Q: The target is a BsuBI/PstI family type II restriction endonuclease from Nostocaceae, possibly just one domain of it, and the binder is a nanobody. How does the starting design sit?
Target sequence: MIEGELKTFSPGGQNVLIEKIINEFAQRFTPEGRLIYIGDTDEKFAHFNELALQDLGVTVDSHGKMPDVIIHYLKNNWLVLIEAVTSHGPINPKRKKELQSLFAEIKIPLVMVTAFLSRKAMVEYLADIAWETDVWIAEDATHLIHFNGEYLLQTYKL
Starting binder sequence: QVQLVESGGGLVQPGGSLRLSCAASGIISSLSNMGWYRQAPGKQRELVARSSFLGITEYADSVKGRFTISRDNDKSTVYLQMNSLKPEDTAVYYCNIAELNFESGKWPDSWGQGTQVTVSS

A model of the two together, with the target as the first chain:
Amino acid sequence: MIEGELKTFSPGGQNVLIEKIINEFAQRFTPEGRLIYIGDTDEKFAHFNELALQDLGVTVDSHGKMPDVIIHYLKNNWLVLIEAVTSHGPINPKRKKELQSLFAEIKIPLVMVTAFLSRKAMVEYLADIAWETDVWIAEDATHLIHFNGEYLLQTYKL
Amino acid sequence: QVQLVESGGGLVQPGGSLRLSCAASGIISSLSNMGWYRQAPGKQRELVARSSFLGITEYADSVKGRFTISRDNDKSTVYLQMNSLKPEDTAVYYCNIAELNFESGKWPDSWGQGTQVTVSS
């Protein structure tokens, strides 16, 4: 196999990851959060997305690309922006700036997460992941990988 | 909650086919999980087939390759095509639809009253 060739998931791979985000990530890390947006190439969620964004006061920029999932975490009042990486890249520094610009008029703090099905999938993009974002691995659903290098050199409790 | 009405059950010979339908009393949003369950006398209700809001399907091992779940969102209807029926498929079949409640973030569900499927020679 030629080095550098990217493997793609089966046609349903992104949908599987999006369902795991909603059913596992959201329940664990944003309990009782509200689903605001689901990206969908078939536009079958367009009416839902429009109403949820309007209720939140978000104006959709026709020139900006929405993330794959948006959750409003009510307890902390965070807007959690999630990319489901199966066939396109993670939240890299350029994408982080794009997302900040897309939501610049919202007074809700942004939290940015890149989701992968596996650590193996994440490793293919490791160099691209932006600092000050989080990574969630669906096969290791109970943990987050924090891309923030401060305050973490210490022992783990046994 | 919507009201669900199953139809299409009946008596059929082994090897035969039936198509179950589940009609909802109102419009079912695309953000809905749909499924078919069955309960034979003296047994617990078991999953037969499930279709998630993202189109991911799941089947009980005993029906894989013989049964197909499908949905028609325009008609607010979910279907179960049952082929190569066996006597052990005899049960009351129930439709289940769970819609996302936007305000709560939960998936409250509704159940139909069931339709009898009997497979006997």
């Amino acid at each position: 196999m030629i080095e550098g060739e990217l493997k793609t998931f089966s046609p349903g791979g992104q949908n599987v990851l999006i369902e795991k985000i909603i059913n596992e990530f959201a329940q664990r890390f944003t309990p009782e959060g509200r689903l605001i947006y689901i990206g969908d190439t078939d536009e079958k969620f367009a009416h839902f997305n429009e109403l949820a964004l309007q209720d939140l006061g978000v104006t959709v920029d026709s020139h900006g690309k929405m993330p794959d999932v948006i959750i409003h975490y009510l307890k902390n009042n965070w807007l959690v922006l999630i990319e489901a990486v199966t066939s396109h890249g993670p939240i890299n520094p350029k994408r982080k700036k794009e997302l900040q610009s897309l939501f610049a008029e919202i007074k809700i703090p942004l939290v940015m997460v890149t989701a992968f099905l596996s650590r193996k999938a994440m490793v293919e993009y490791l160099a691209d992941i932006a600092w000050e974002t989080d990574v969630w691995i669906a096969e290791d659903a109970t943990h987050l990988i924090h891309f923030n290098g401060e305050y973490l050199l210490q022992t783990y409790k046994l | 909650q919507v009201q669900l009405v199953e139809s299409g059950g009946g008596l059929v010979q082994p090897g035969g086919s039936l198509r179950l339908s589940c009609a909802a009393s109102g419009i079912i949003s695309s953000l809905s999980n749909m499924g078919w369950y069955r309960q034979a006398p003296g047994k617990q209700r078991e999953l037969v087939a499930r279709s998630s809001f993202l189109g991911i399907t799941e089947y009980a091992d005993s029906v894989k390759g013989r049964f197909t779940i499908s949905r028609d969102n325009d008609k607010s209807t979910v279907y179960l095509q049952m082929n190569s029926l066996k006597p052990e498929d005899t049960a009351v079949y129930y439709c289940n639809i769970a819609e996302l409640n936007f305000e709560s973030g939960k998936w409250p569900d509704s159940w139909g009253q069931g339709t009898q499927v009997t497979v006997s020679s």

A: All three binding loops of the nanobody touch the target. In CDR2, binder Leu54 and Ile56 lie against a target helix around Asn15, Val16, Ile18 and Glu19, Ser52 hydrogen-bonds to Glu19, and Phe53 rests on Glu19, Ile22 and Phe45. Leu31 in CDR1 meets Phe45 and Phe48. In CDR3, Leu100 and Phe102 cover Phe48, while Glu103 sits uneasily near another acid, Asp55. Residues are numbered sequentially along each chain. Structures and binding verdicts alike are computed from models, not measured.

Q: Does pairing Ile56Thr in CDR2 with Phe102Ile in CDR3 reduce predicted binding to the target?

A: Yes, the variant is predicted to bind less well, so the starting design stays the best. Ile56 had been lying on Val16 and Glu19, and Phe102 on Phe48, Ala52 and Asp55. The model settles on no reliable placement for either new side chain. Both substitutions remove nonpolar bulk, which may be the cost, but nothing here separates one from the other.

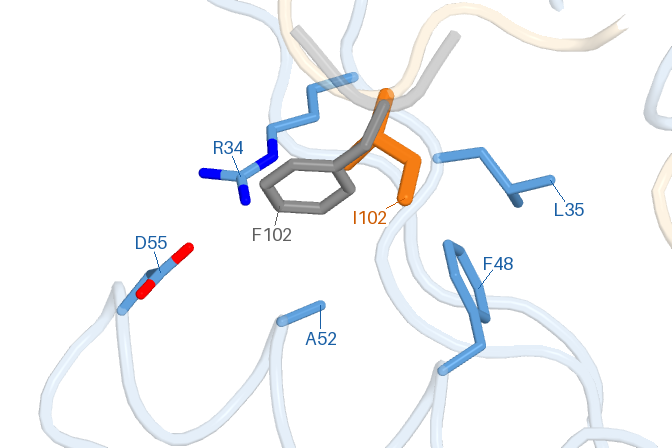
Binder Phe102Ile near target Leu35, Phe48 and Asp55, with the old side chain gray, the new one orange and the target blue. Throughout, dashed lines are the polar contacts of just the one model drawn; the discussion ignores those that don't recur across predictions.

Q: What happens to predicted binding if we go with Gly105Met, in CDR3? The glycine only grazes target Gly33.

A: It improves by a wide margin, and Gly105Met is carried forward. The methionine reaches Ile22, Ala26, Gly33, Leu35 and Ile71, and its backbone hydrogen-bonds to Gln27. The pose also shifts: Glu103 now forms a salt bridge with Arg34, and Phe102 pairs backbone to backbone with Leu35. Some contacts go, including those of Ser30 with Lys44 and Phe53 with Phe45. A likely reason for the gain is that a long, nonpolar side chain fills a greasy pocket that glycine leaves empty.

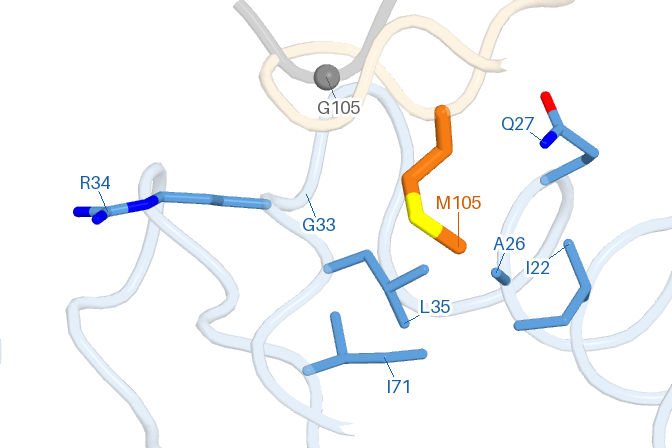
Binder Gly105Met among target Ile22, Ala26, Leu35 and Ile71.

Q: Following Gly55Ser in CDR2 and Leu100Ile in CDR3, how does the binder compare with the best design so far?

A: It is predicted to bind worse, so neither substitution is kept. Gly55 lightly touches Glu19, and the serine has no lasting contact. Leu100 only brushes Leu35 in the shifted pose, and the isoleucine brushes Ile22 as well. These small changes don't explain the loss, and the pair alone cannot say which substitution matters.

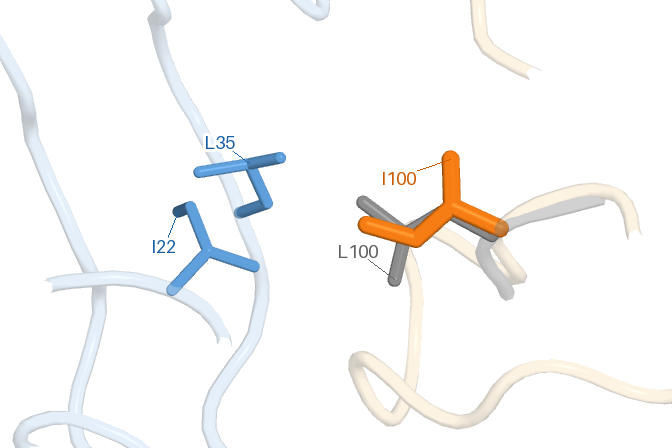
Binder Leu100Ile, from the variant that also carries Gly55Ser, near target Ile22 and Leu35.

Q: How does Leu100Ile on its own change predicted affinity for the target?

A: It probably leaves it unchanged, and the best design so far stands. The contacts are the same light ones on Ile22 and Leu35. Leucine and isoleucine are equally nonpolar and equal in size, so a near tie is reasonable. It also shifts suspicion for the previous loss onto Gly55Ser, or onto the combination, though that serine is not tested alone.

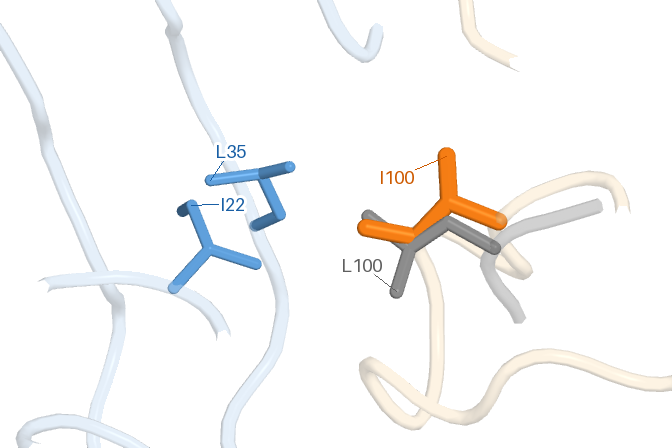
Binder Leu100Ile, as a single substitution, near target Ile22 and Leu35.

Q: Does Phe53Tyr give the target a stronger partner than the best design so far? Phe53, in CDR2, lies on Glu19 and Ile22.

A: No, a much weaker one is predicted, and phenylalanine stays. The contacts don't explain this: tyrosine keeps both neighbors and even adds a hydrogen bond to Asn23. Perhaps the added hydroxyl is costly to bury in a spot that suits a purely nonpolar ring, but that is a guess.

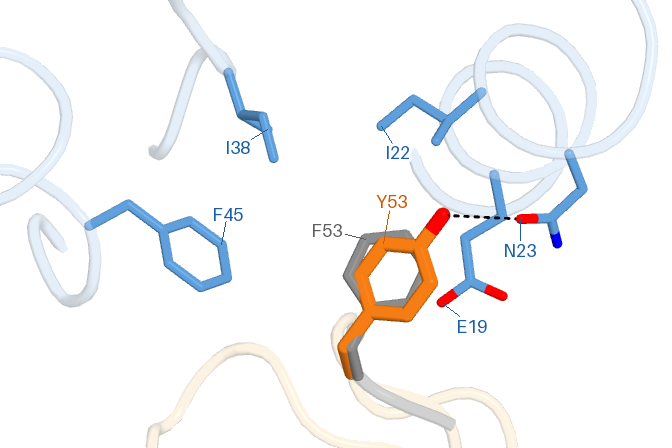
Binder Phe53Tyr beside target Glu19, Ile22 and Asn23.

Q: Does combining Ser51Trp in CDR2 with Phe102His in CDR3 reduce predicted binding?

A: No, binding is predicted to hold at about the same level, so the best design so far is unchanged. Residue 51 has no lasting target contact as serine or as tryptophan. Histidine at 102 keeps the backbone pairing with Leu35 and the contact with Phe48, perhaps because it too has a flat aromatic ring. Met105 loses its touch on Ile71, with no clear effect on the ranking.

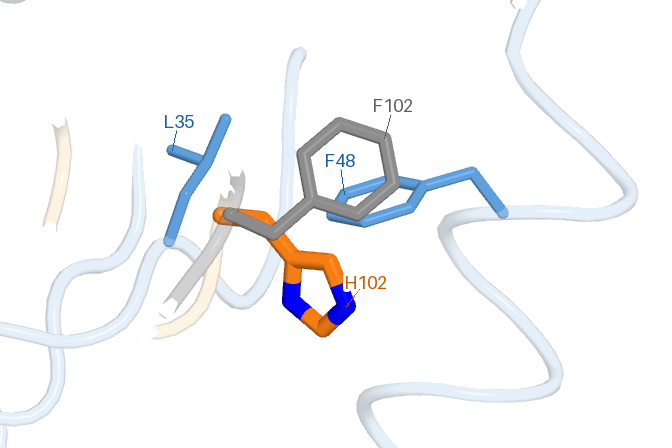
Binder Phe102His, from the variant that also carries Ser51Trp, at target Leu35 and Phe48.

Q: What happens to predicted binding with Phe53Asn?

A: It gets much weaker, and the substitution is dropped. Where phenylalanine covers Glu19 and Ile22, the model finds no dependable position for asparagine. A small polar side chain probably cannot replace the nonpolar surface the ring offers Ile22.

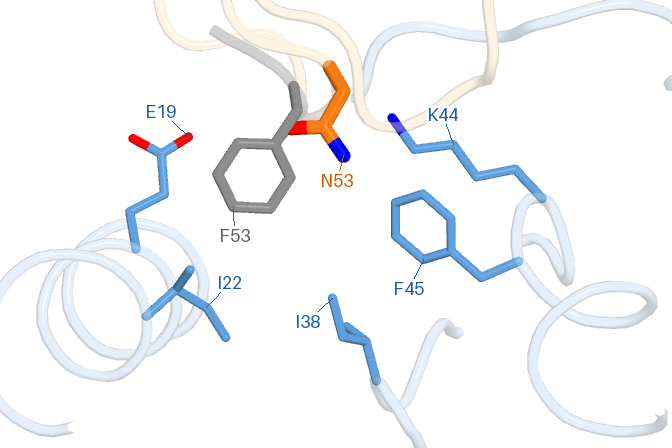
Binder Phe53Asn laid onto the earlier design's pose, near target Glu19, Ile22 and Phe45.

Q: Following Leu100Trp, how does the binder compare with the best design so far?

A: It is predicted to bind far worse, so leucine remains. Leu100 makes only light contact with Leu35, and the tryptophan has no trustworthy placement at all. Since isoleucine is tolerated here, size is the likelier problem: tryptophan is nonpolar enough but much bulkier.

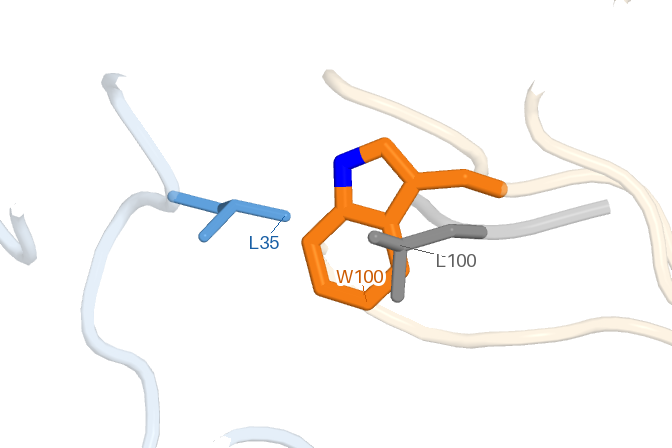
Binder Leu100Trp near target Leu35.

Q: How does Glu103Tyr change predicted affinity? Glu103, in CDR3, holds a salt bridge with Arg34.

A: It probably lowers it, and the glutamate is kept. Tyrosine only skims Glu32, Gly33 and Arg34, and the salt bridge is gone. The pose shifts too: Phe53 regains Phe45, but Met105 loses Gly33 and Ile71. The simplest inference is that an uncharged side chain cannot replace an acid facing a positively charged arginine.

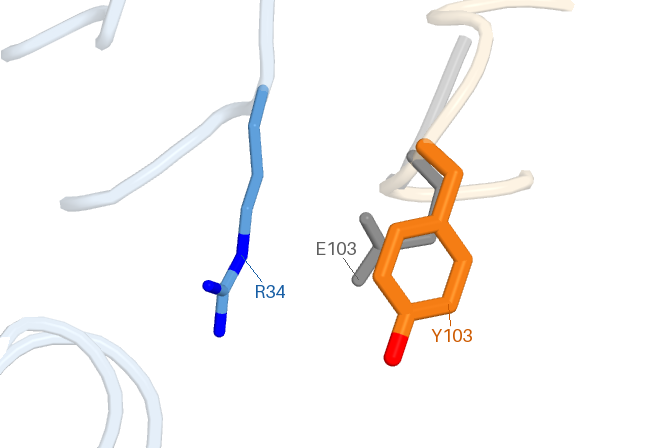
Binder Glu103Tyr next to target Arg34.

Q: Does Ser30Gln in CDR1, together with Phe53Glu in CDR2, give a stronger partner than the best design so far?

A: No, a much weaker one is predicted, and both substitutions are left out. Ser30 had lightly touched Lys44 and Phe45, and Phe53 had covered Glu19 and Ile22; neither replacement is placed with any certainty. A negative charge at 53 would fall near the target's own Glu19, a plausible source of trouble, but the share due to Ser30Gln is unknown.

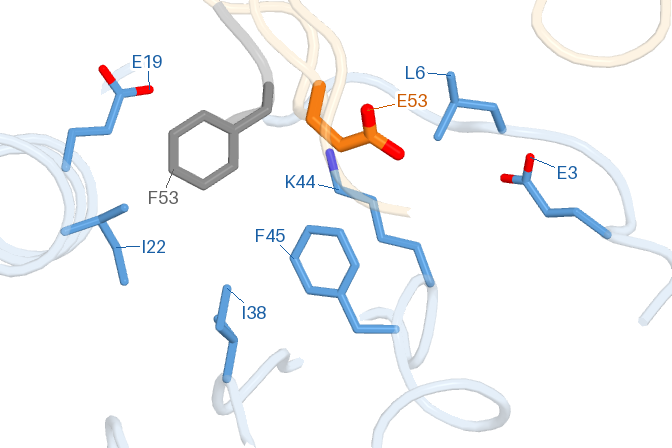
Binder Phe53Glu, from the variant that also carries Ser30Gln, laid onto the earlier design's pose near target Glu19, Ile22 and Lys44.

Q: Does Ser52Thr, in CDR2, reduce predicted binding? The serine hydrogen-bonds to Glu19.

A: No, it is predicted to increase it, and Ser52Thr joins Gly105Met in the best design so far. The hydrogen bond to Glu19 is there before and after, as threonine also carries a hydroxyl. The listed contacts show no other change, so the gain may come from threonine's extra methyl group, which adds a little nonpolar surface.

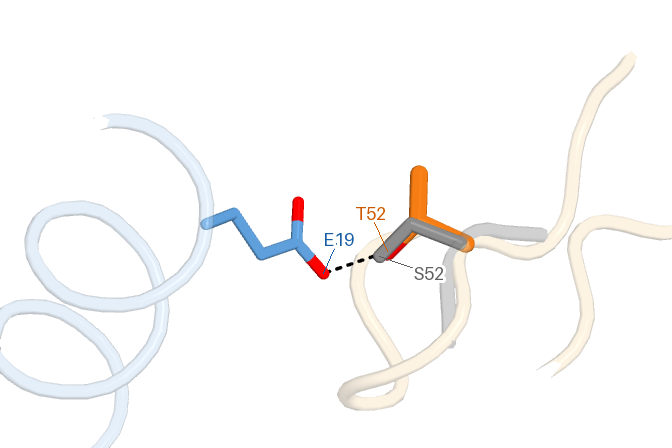
Binder Ser52Thr at target Glu19.

Q: What happens to predicted binding with Leu31Ile? Leu31, in CDR1, lies on Phe45 and His47.

A: It gets weaker, so leucine stays. Isoleucine keeps Phe45 but swaps His47 for Phe48. Ser30 and Phe53 gain contacts with Lys44 and Phe45, yet the salt bridge between Glu103 and Arg34 is lost, as is Met105's contact with Ile71. The two side chains are equally greasy, so their different branching is probably what disturbs the fit.

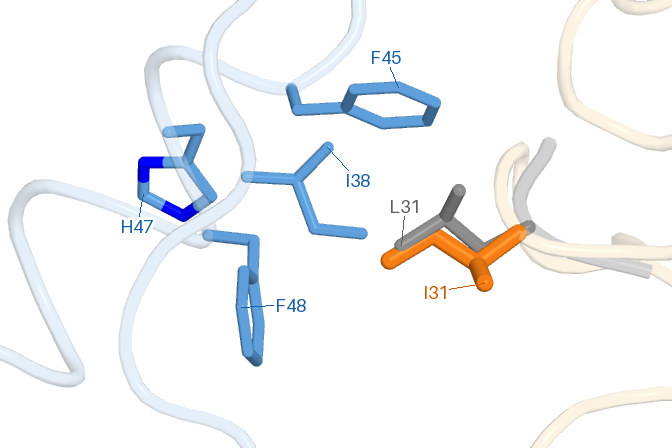
Binder Leu31Ile around target Phe45, His47 and Phe48.

Q: Following Phe53Ile, how does the binder compare with the best design so far?

A: It is predicted to bind worse, and phenylalanine is retained. Isoleucine still touches Glu19 but no longer Ile22. It is nonpolar, so greasiness alone seems not to be enough; the smaller side chain probably covers too little.

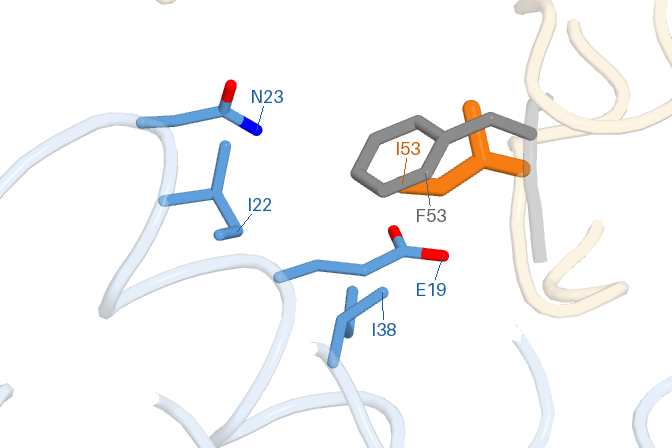
Binder Phe53Ile near target Glu19 and Ile22.

Q: How does Gly55Ala change predicted affinity?

A: It probably leaves it unchanged, so the best design so far stands. Alanine grazes Glu19 just as glycine does. One small methyl group appears to be tolerated at this edge of CDR2.

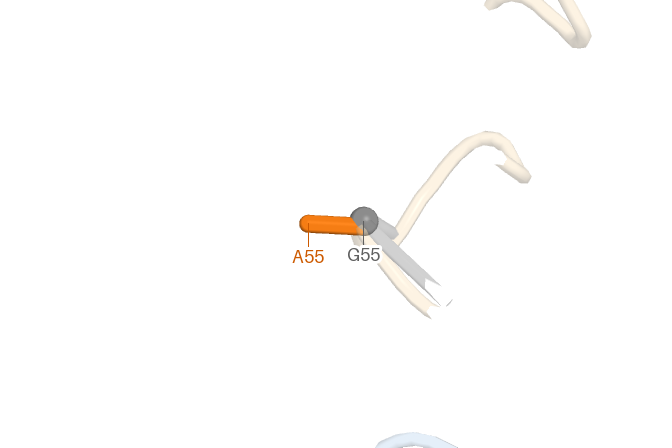
Binder Gly55Ala, with no target residue close enough to be drawn.

Q: Does joining Thr57Gln in CDR2 with Ser104Asp in CDR3 give the target a stronger partner than the best design so far?

A: Yes, a stronger one is predicted, and both substitutions are carried forward. Residue 57 has no lasting target contact before or after. Ser104 had skimmed Glu32 and Gly33; the aspartate lies firmly against Glu32, and binder Lys106 now does too. Two acids side by side would normally repel, so perhaps the nearby lysine offsets their charge. The credit cannot be divided between the two substitutions.

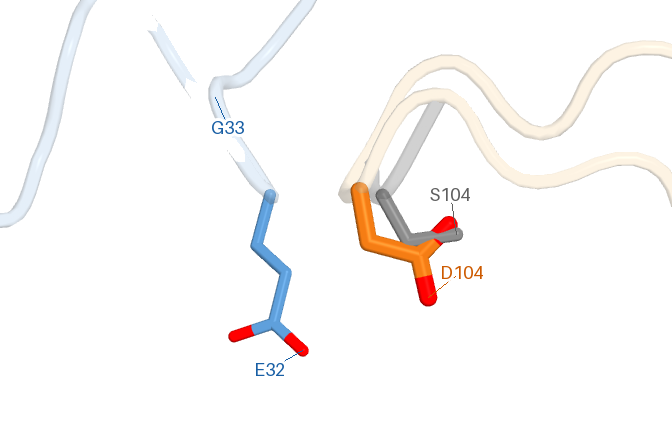
Binder Ser104Asp, from the variant that also carries Thr57Gln, near target Glu32 and Gly33.

Q: Which design is best overall, then?

A: The one carrying Gly105Met, Ser52Thr, Thr57Gln and Ser104Asp, which is predicted to bind far better than the starting design.
Best binder sequence: QVQLVESGGGLVQPGGSLRLSCAASGIISSLSNMGWYRQAPGKQRELVARSTFLGIQEYADSVKGRFTISRDNDKSTVYLQMNSLKPEDTAVYYCNIAELNFEDMKWPDSWGQGTQVTVSS

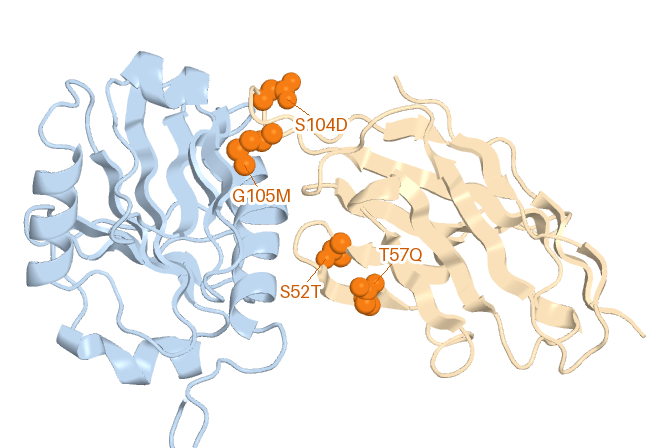
The whole complex, target pale blue and binder pale orange, with the side chains that differ from the start as orange spheres.

Q: What does this target want from a binder?

A: The predictions favor a nonpolar core with charges matched at its rim. At 105, a long nonpolar side chain suits the pocket formed by Ala26, Gly33, Leu35 and Ile71; methionine is the only replacement tried. At 53, phenylalanine outranks tyrosine, asparagine and isoleucine, and glutamate also fails, though alongside Ser30Gln. The site seems to want a broad ring without polar groups.

Position 52 favors a small hydroxyl side chain facing Glu19, threonine over serine. Position 31 prefers leucine to isoleucine. Position 100 accepts either, but not tryptophan. Position 103 favors an acid that can pair with Arg34. Near Glu32, Lys106 supplies a fitting positive charge, while the benefit of Asp104 is tied to Gln57.

Some advice stays tentative. Position 55 tolerates alanine, and serine is suspect. An aromatic ring at 102 looks safer than isoleucine, and isoleucine at 56 safer than threonine, but those substitutions were tried only in pairs. What to avoid is clearer: polar or shrunken side chains at 53, excess bulk at 100, and loss of the acid at 103.